# Mutating a nanobody against the molecular chaperone TorD

The target is the molecular chaperone TorD from Tropicimonas: MTVSTEDRQQIDRWLAGLFLGEVDREAIDLYRGADGAALLDQLAALPSLAPLVAALRETVCTDQDPDSLRLDLAAAYGKLFLTGGPRAVPLFASAYLSERGLLMQEPARQSAVVLSQLDMSPPPGFREPLDHIGIELNILAELAGGRGDAGLTEASYLRDHLLTWVPTLAALCARLAPIPLYRELGPATLAWLRAVETQLAVAA

The starting nanobody, numbered sequentially along its chain, is: EVQLQASGGGLVQAGGSLRLSCAASRSTSGFIIMGWYRQAPGKQRELVASIILSGKTYYPDSVKGRFAISRDNAENTVYLQMNSLKPEDTAVYYCNTWVDGRNRFWGQGTQVTVSS

Predicted complex (target, then binder):
């Protein structure tokens, strides 16, 4: 059940990528190929990720024309995560932790401070609040690799900056997502973060 | 972005060995898949080896037991050791990585020629 530091970093970044944008043609081609299938086999061996891997295979590893599939996935991603509204799932901590759900909140400022401390930058052209779950998962990956200090560790960041709101995000994904991939993405991310939390507590 | 530099190709006699290298422009510890593909004239590009996550490997039957992929994170480099080479292994070899679950990058090809 213990997951190596390198694998935790890689899994954090894999999950971050699934939140940061659509499953594009390059990703579809990879998942349908032999090395993508082998990656999915390895990830499915982790109980926290097995439901997400199954949903990803059901969604992507089909006979559907890959260009047509890409358009369907882009539409699903945009409708669920980008367009807003009562049936959308916000991907930013401030949407969950604010009394009014305002996007201009303290969590985004805290992310900016942490990124600066770690000498990290958001992707070029990134225009969403810096407390986006994809940004936070990339921060967690760097902290797993030992980049933090006594006041900023993988364990403390997970507790104070992810587990405060990801449970609610996971519940919304499970209720509102129209396709299996995005229905399982939130719950699996939560299960993964809780598995990491348990592992780090035992090692302490 | 990621830049990949493949090297180590050349001419070798059947039964011989070569070691290909793929140096990355940034740390490889964040790469979910690093792999080697090959393309012979008139054929489709095919996977020959992958390292998945921190160290699990995959090989198709055509090279299993003869090729070995390895990673050196201190050098940000992935290697392909090719043994017992056959004329049908003649191809341009490309390294490839998939980073952060979204971005796939390819290196320039290196020619491997196996003479009978």

All structures are computed, and every effect on binding is a prediction from the modelled interface, not a measurement.

## Trial 1: S54G

Binder S54, in CDR2, rests against target E6 and hydrogen-bonds to D7 and Q10. With S54G, the binder may well bind the target more avidly, and this becomes the best design so far.

G54 keeps only a backbone hydrogen bond to D7, but CDR1 gains hydrogen bonds, from S29 to target Q9 and R13 and from G30 to E6. Removing the side chain may let both loops settle better against this helix.

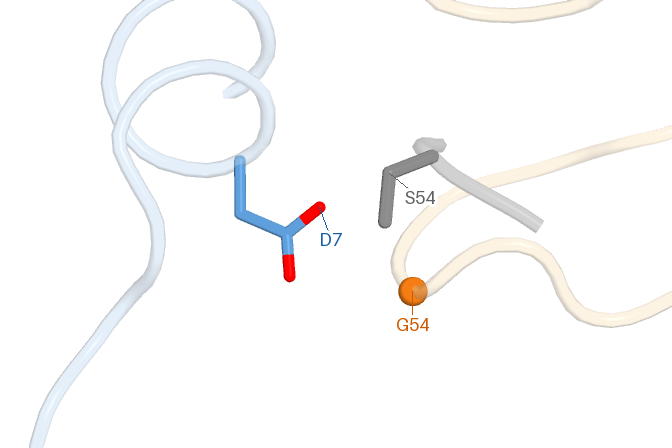
S54G beside target D7, with the old side chain in gray, the new residue in orange and the target in blue. Throughout, dashed lines are the polar contacts of just the one model drawn; some don't hold up in repeat predictions, and the text doesn't count them.

## Trial 2: N103T

N103, in the binder's CDR3, has no steady contact with the target. When N103T is introduced, predicted binding improves, so the mutation is carried forward.

T103 makes no steady contact either, although binder D100 now packs against target G17. Any benefit is probably indirect, perhaps through the shape of the loop.

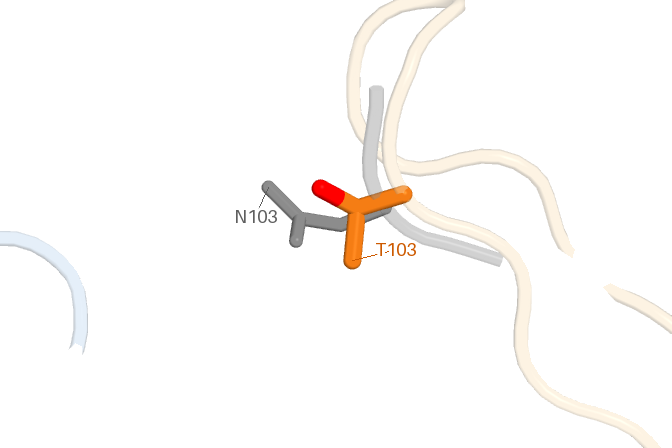
N103T, with no target residue near enough to be drawn.

## Trial 3: I33L

Binder I33, in CDR1, lies against target D35 and L39. After I33L, the predicted affinity is about the same, and the mutation is set aside.

L33 keeps D35 and loses L39, while binder S50 and Y58 pick up contacts with D35. The site seems to tolerate a differently branched aliphatic side chain of the same size.

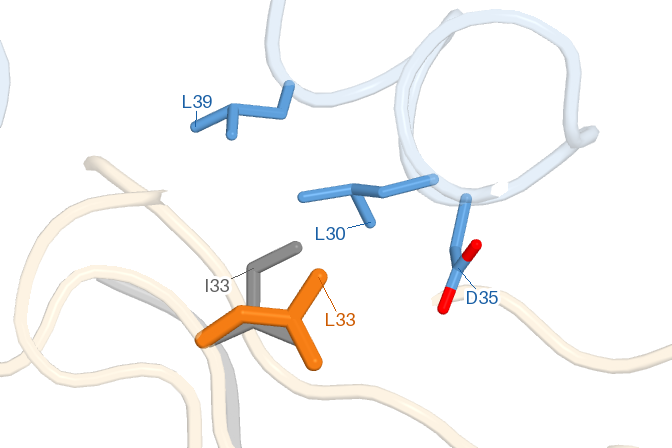
I33L with target L30, D35 and L39.

## Trial 4: I52F

I52, in the binder's CDR2, packs against target A38 and Q42. The computational call for I52F is a large loss in binding, so isoleucine stays.

F52 retains these contacts and adds L39, while binder G30 loses its hydrogen bond to target E6. The ring may be too bulky to sit against this helix without shifting the binder. Touching more of the target need not mean fitting it better.

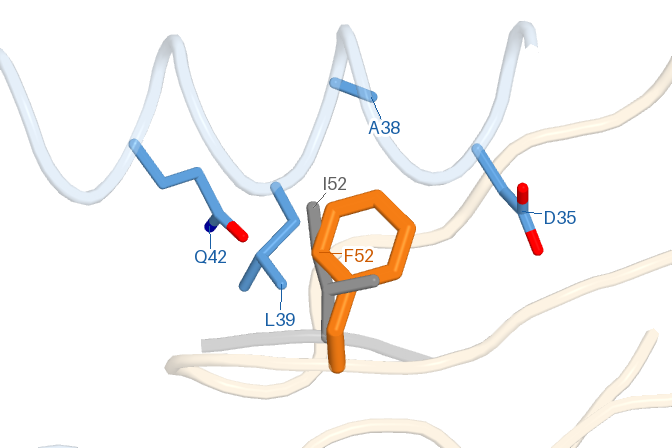
I52F with target D35, A38, L39 and Q42.

## Trial 5: I32S

Binder I32, in CDR1, nestles against target Q10, W14 and L39. With I32S, the binder may well bind far less avidly, and the mutation is dropped.

S32 only grazes Q10, and binder S29 and G30 lose hydrogen bonds to target Q9 and E6. A small polar side chain cannot cover the hydrophobic surface of W14 and L39, which suggests that isoleucine anchors the loop here.

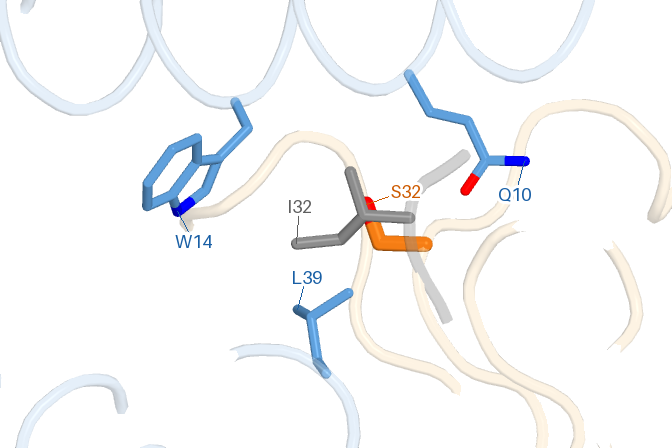
I32S with target Q10, W14 and L39.

## Trial 6: L53F

L53, in the binder's CDR2, spans target D7, Q10, I11, Q42 and L43. When L53F is introduced, predicted binding is essentially unchanged, so leucine remains.

F53 keeps all those partners and reaches L46, but neighboring binder G54 loses its hydrogen bond to D7. There appears to be room for a ring, with the added packing perhaps offset by the lost bond.

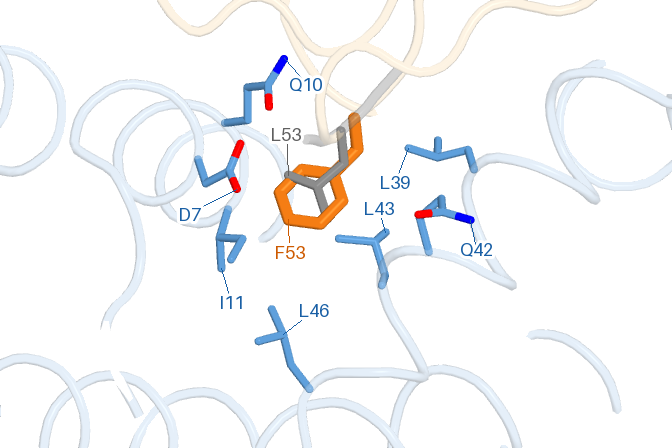
L53F with target D7, Q10, I11, L39, Q42, L43 and L46.

## Trial 7: I52Y

This trial returns to binder I52, which rests on target A38 and Q42. After I52Y, the predicted affinity is much lower, and the best design so far stands.

Y52 touches the same residues, but binder S29 and G30 lose hydrogen bonds to target Q9 and E6. Phenylalanine and tyrosine fare alike, pointing to the bulk of the ring rather than the hydroxyl as the likely problem.

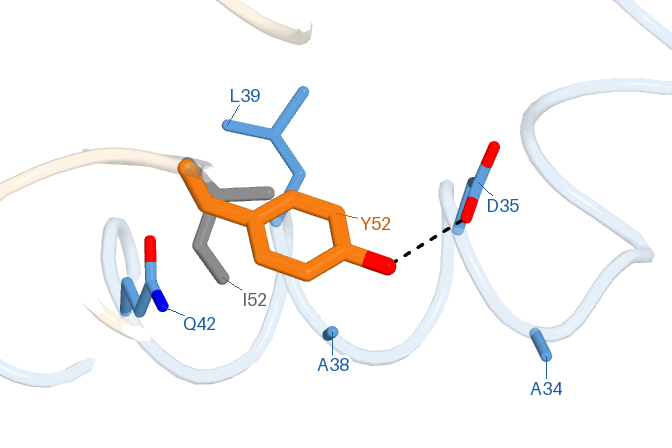
I52Y with target A34, D35, A38, L39 and Q42.

## Trial 8: G30S

Binder G30, in CDR1, hydrogen-bonds to target E6 through its backbone. The computational call for G30S is no real change in binding, and glycine is retained.

S30 loses that bond and merely brushes R13. Binder S29 trades its hydrogen bond to target Q9 for a backbone bond to Q10 and packing against E6, so the loop seems able to compensate.

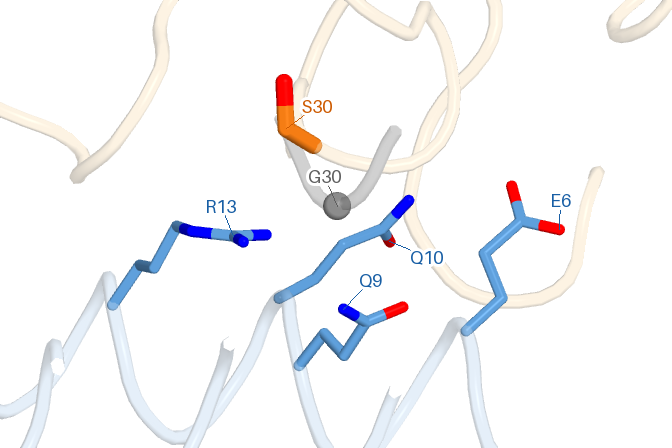
G30S with target E6, Q9, Q10 and R13.

## Trial 9: W98Y

W98, in the binder's CDR3, lies against target E26 and L30. With W98Y, the binder may well bind just as before, and the mutation is not adopted.

Y98 keeps L30 and loses E26, while binder S50 and R102 gain hydrogen bonds to target D35 and the G17 backbone. A smaller aromatic ring appears sufficient to cover L30.

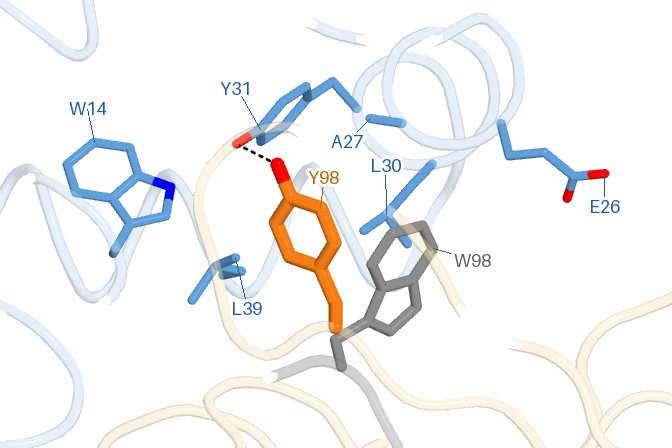
W98Y with target W14, E26, A27, L30, Y31 and L39.

## Trial 10: G101K

Binder G101, in CDR3, makes only glancing contact with target A27, L30 and Y31. When G101K is introduced, predicted binding is greatly weakened, so glycine stays.

The complex cannot be modelled with confidence, leaving no reliable contacts to interpret. A long, charged side chain may not fit here, or the loop may need a backbone shape that glycine adopts more easily.

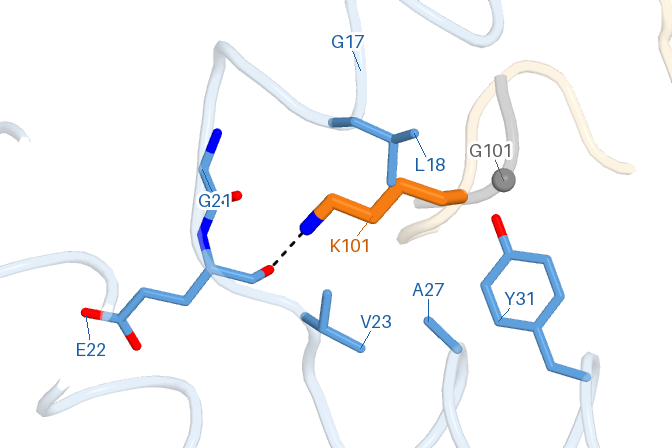
G101K with target G17, L18, G21, E22, V23, A27 and Y31.

## Trial 11: I33Y

Binder I33 still sits against target D35 and L39. After I33Y, the predicted affinity is lower, and the mutation is discarded.

Y33 packs against L30 and D35 and hydrogen-bonds to D35, but leaves L39. Binder W98 and D100 also lose contact with target E26 and R13. Since leucine gives up L39 without a predicted cost, the likelier cause is the larger ring disturbing the neighboring CDR3.

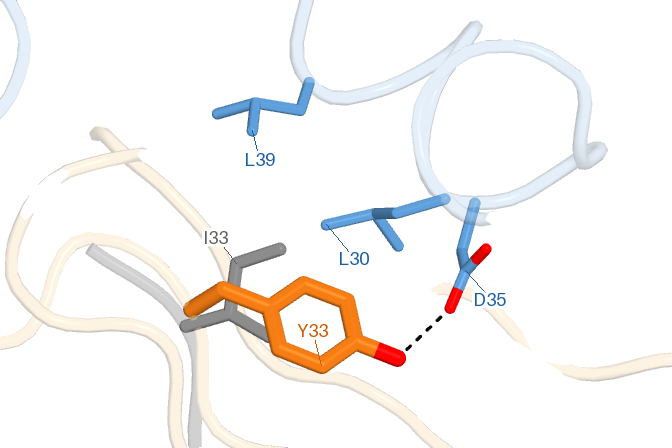
I33Y with target L30, D35 and L39.

## Trial 12: G30A

Binder G30, with its backbone hydrogen bond to target E6, now becomes alanine. The computational call for G30A is no appreciable change in binding, so it is not carried forward.

Like serine, A30 loses the bond and only skims R13, and binder S29 shifts toward target E6 and Q10. Binder R26 also approaches the like-charged target R13, with no evident net penalty. Several small residues appear to suit this position.

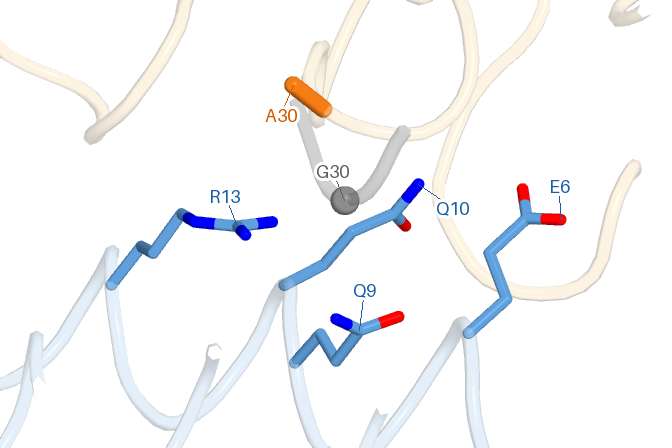
G30A with target E6, Q9, Q10 and R13.

## Trial 13: L53P

Binder L53 packs against target D7, Q10, I11, Q42 and L43. With L53P, the binder may well bind much less avidly, and leucine is kept.

P53 touches E6 and Q10 and makes a backbone hydrogen bond to Q42, but no longer reaches the hydrophobic I11 and L43. Leucine and phenylalanine both do, so that lost packing is a plausible cause. Proline's constrained backbone may also distort CDR2.

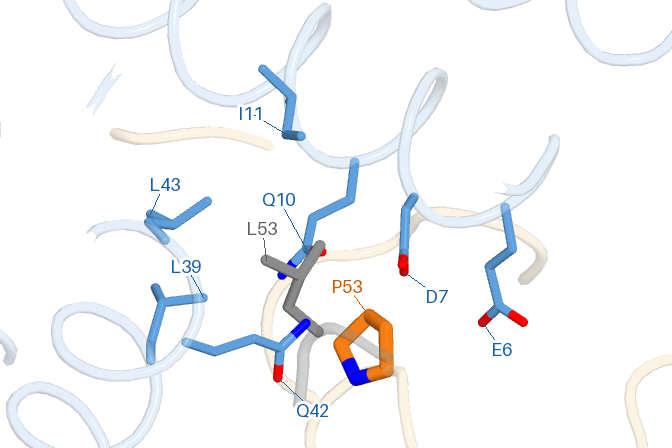
L53P with target E6, D7, Q10, I11, L39, Q42 and L43.

## Trial 14: S50L

S50, in the binder's CDR2, is only just in contact with target D35. When S50L is introduced, predicted binding is weakened, and the mutation is left behind.

L50 packs against D35, while binder L47 and Y58 lose their contacts with target D35 and A34. Leucine probably crowds these neighbors and offers the carboxylate no hydrogen bond. A new salt bridge from binder R104 to D35 apparently does not make up for this.

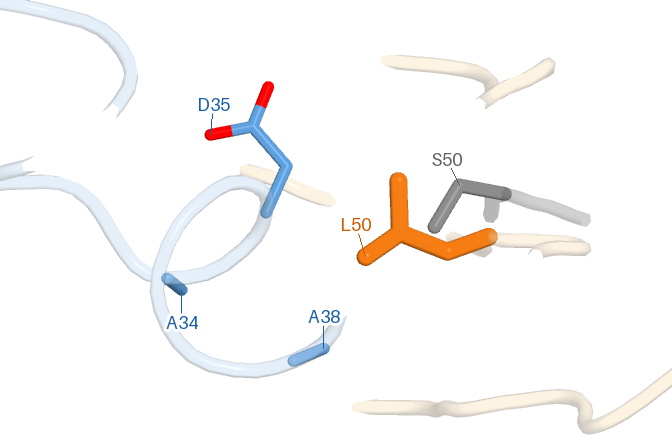
S50L with target A34, D35 and A38.

## Trial 15: Y58I

Binder Y58, in CDR2, leans on target A34. After Y58I, the predicted affinity is higher, making this the best design so far.

I58 packs against D35 and A38 instead. Binder S50 now packs against and hydrogen-bonds to target D35, and the backbone of binder L53 bonds to Q42. The more compact side chain may let CDR2 lie closer along this helix.

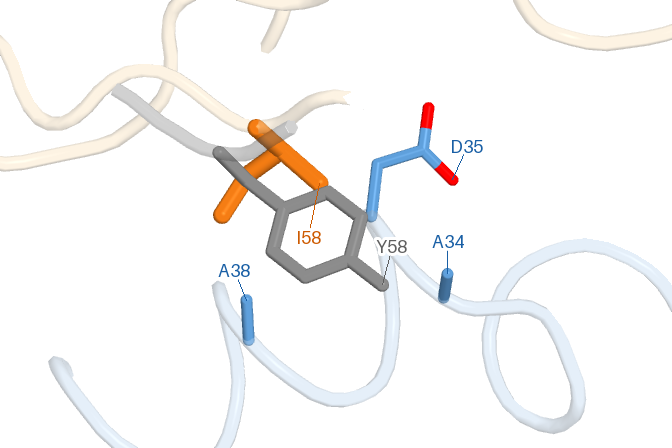
Y58I with target A34, D35 and A38.

## Trial 16: L53Y

Binder L53 now combines its packing against target D7, Q10, I11, Q42 and L43 with a backbone hydrogen bond to Q42. The computational call for L53Y is essentially no change in binding, so leucine stays.

Y53 preserves the packing and adds L39, but the bond to Q42 disappears, as does the one from binder G54 to D7. As with phenylalanine, gains and losses seem to balance.

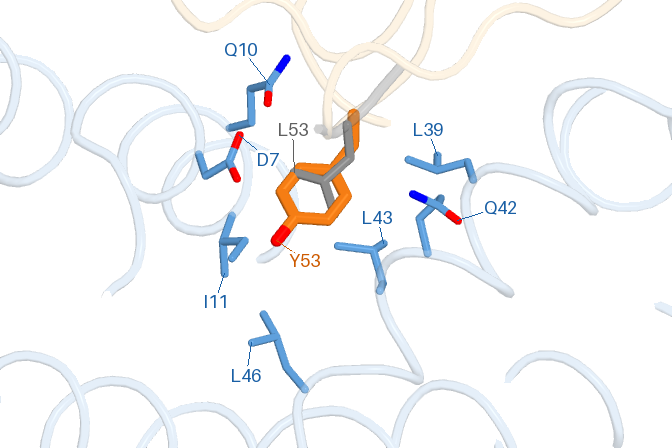
L53Y with target D7, Q10, I11, L39, Q42, L43 and L46.

## The resulting design: S54G+N103T+Y58I

The best design overall carries S54G+N103T+Y58I. Its interface is modelled with confidence, and it is predicted to bind far better than the starting nanobody.

Its sequence is: EVQLQASGGGLVQAGGSLRLSCAASRSTSGFIIMGWYRQAPGKQRELVASIILGGKTIYPDSVKGRFAISRDNAENTVYLQMNSLKPEDTAVYYCNTWVDGRTRFWGQGTQVTVSS

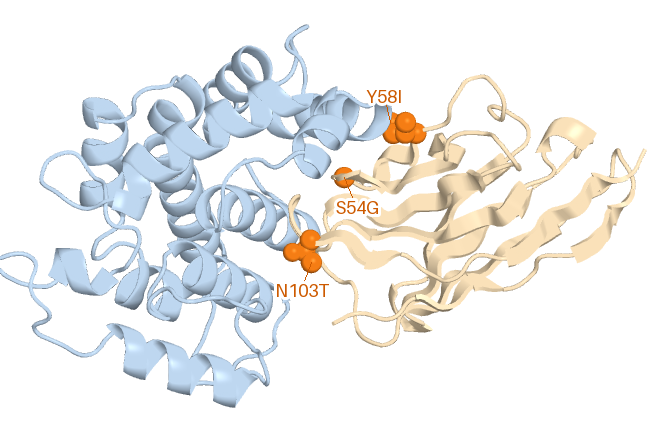
The whole final complex, with the target in pale blue, the binder in pale orange and the mutated side chains as orange spheres.

## What TorD wants from a binder

The predictions favor a hydrophobic center formed by binder positions 32, 52 and 53. I32 covers target W14, and the compact I52 fits against A38 and L39. Position 53 needs enough reach for target I11 and L43, which leucine, phenylalanine and tyrosine all provide.

Around this center, they favor glycine at binder position 54, a small polar serine at 50 facing target D35, and isoleucine over tyrosine at 58. Position 33 accepts isoleucine or leucine, 30 accepts small residues, and 98 accepts tryptophan or tyrosine against target L30. Threonine is preferred to asparagine at 103, despite having no steady contact. Binder R102 hydrogen-bonds to the backbone of target G21 and E22, though its importance is untested.

The predictions disfavor aromatic rings at binder position 52, tyrosine at 33, serine at 32, proline at 53, leucine at 50 and lysine at 101. Overall, they favor preserving the hydrophobic contacts and letting the loops sit close, with no gain from any of the larger side chains tried.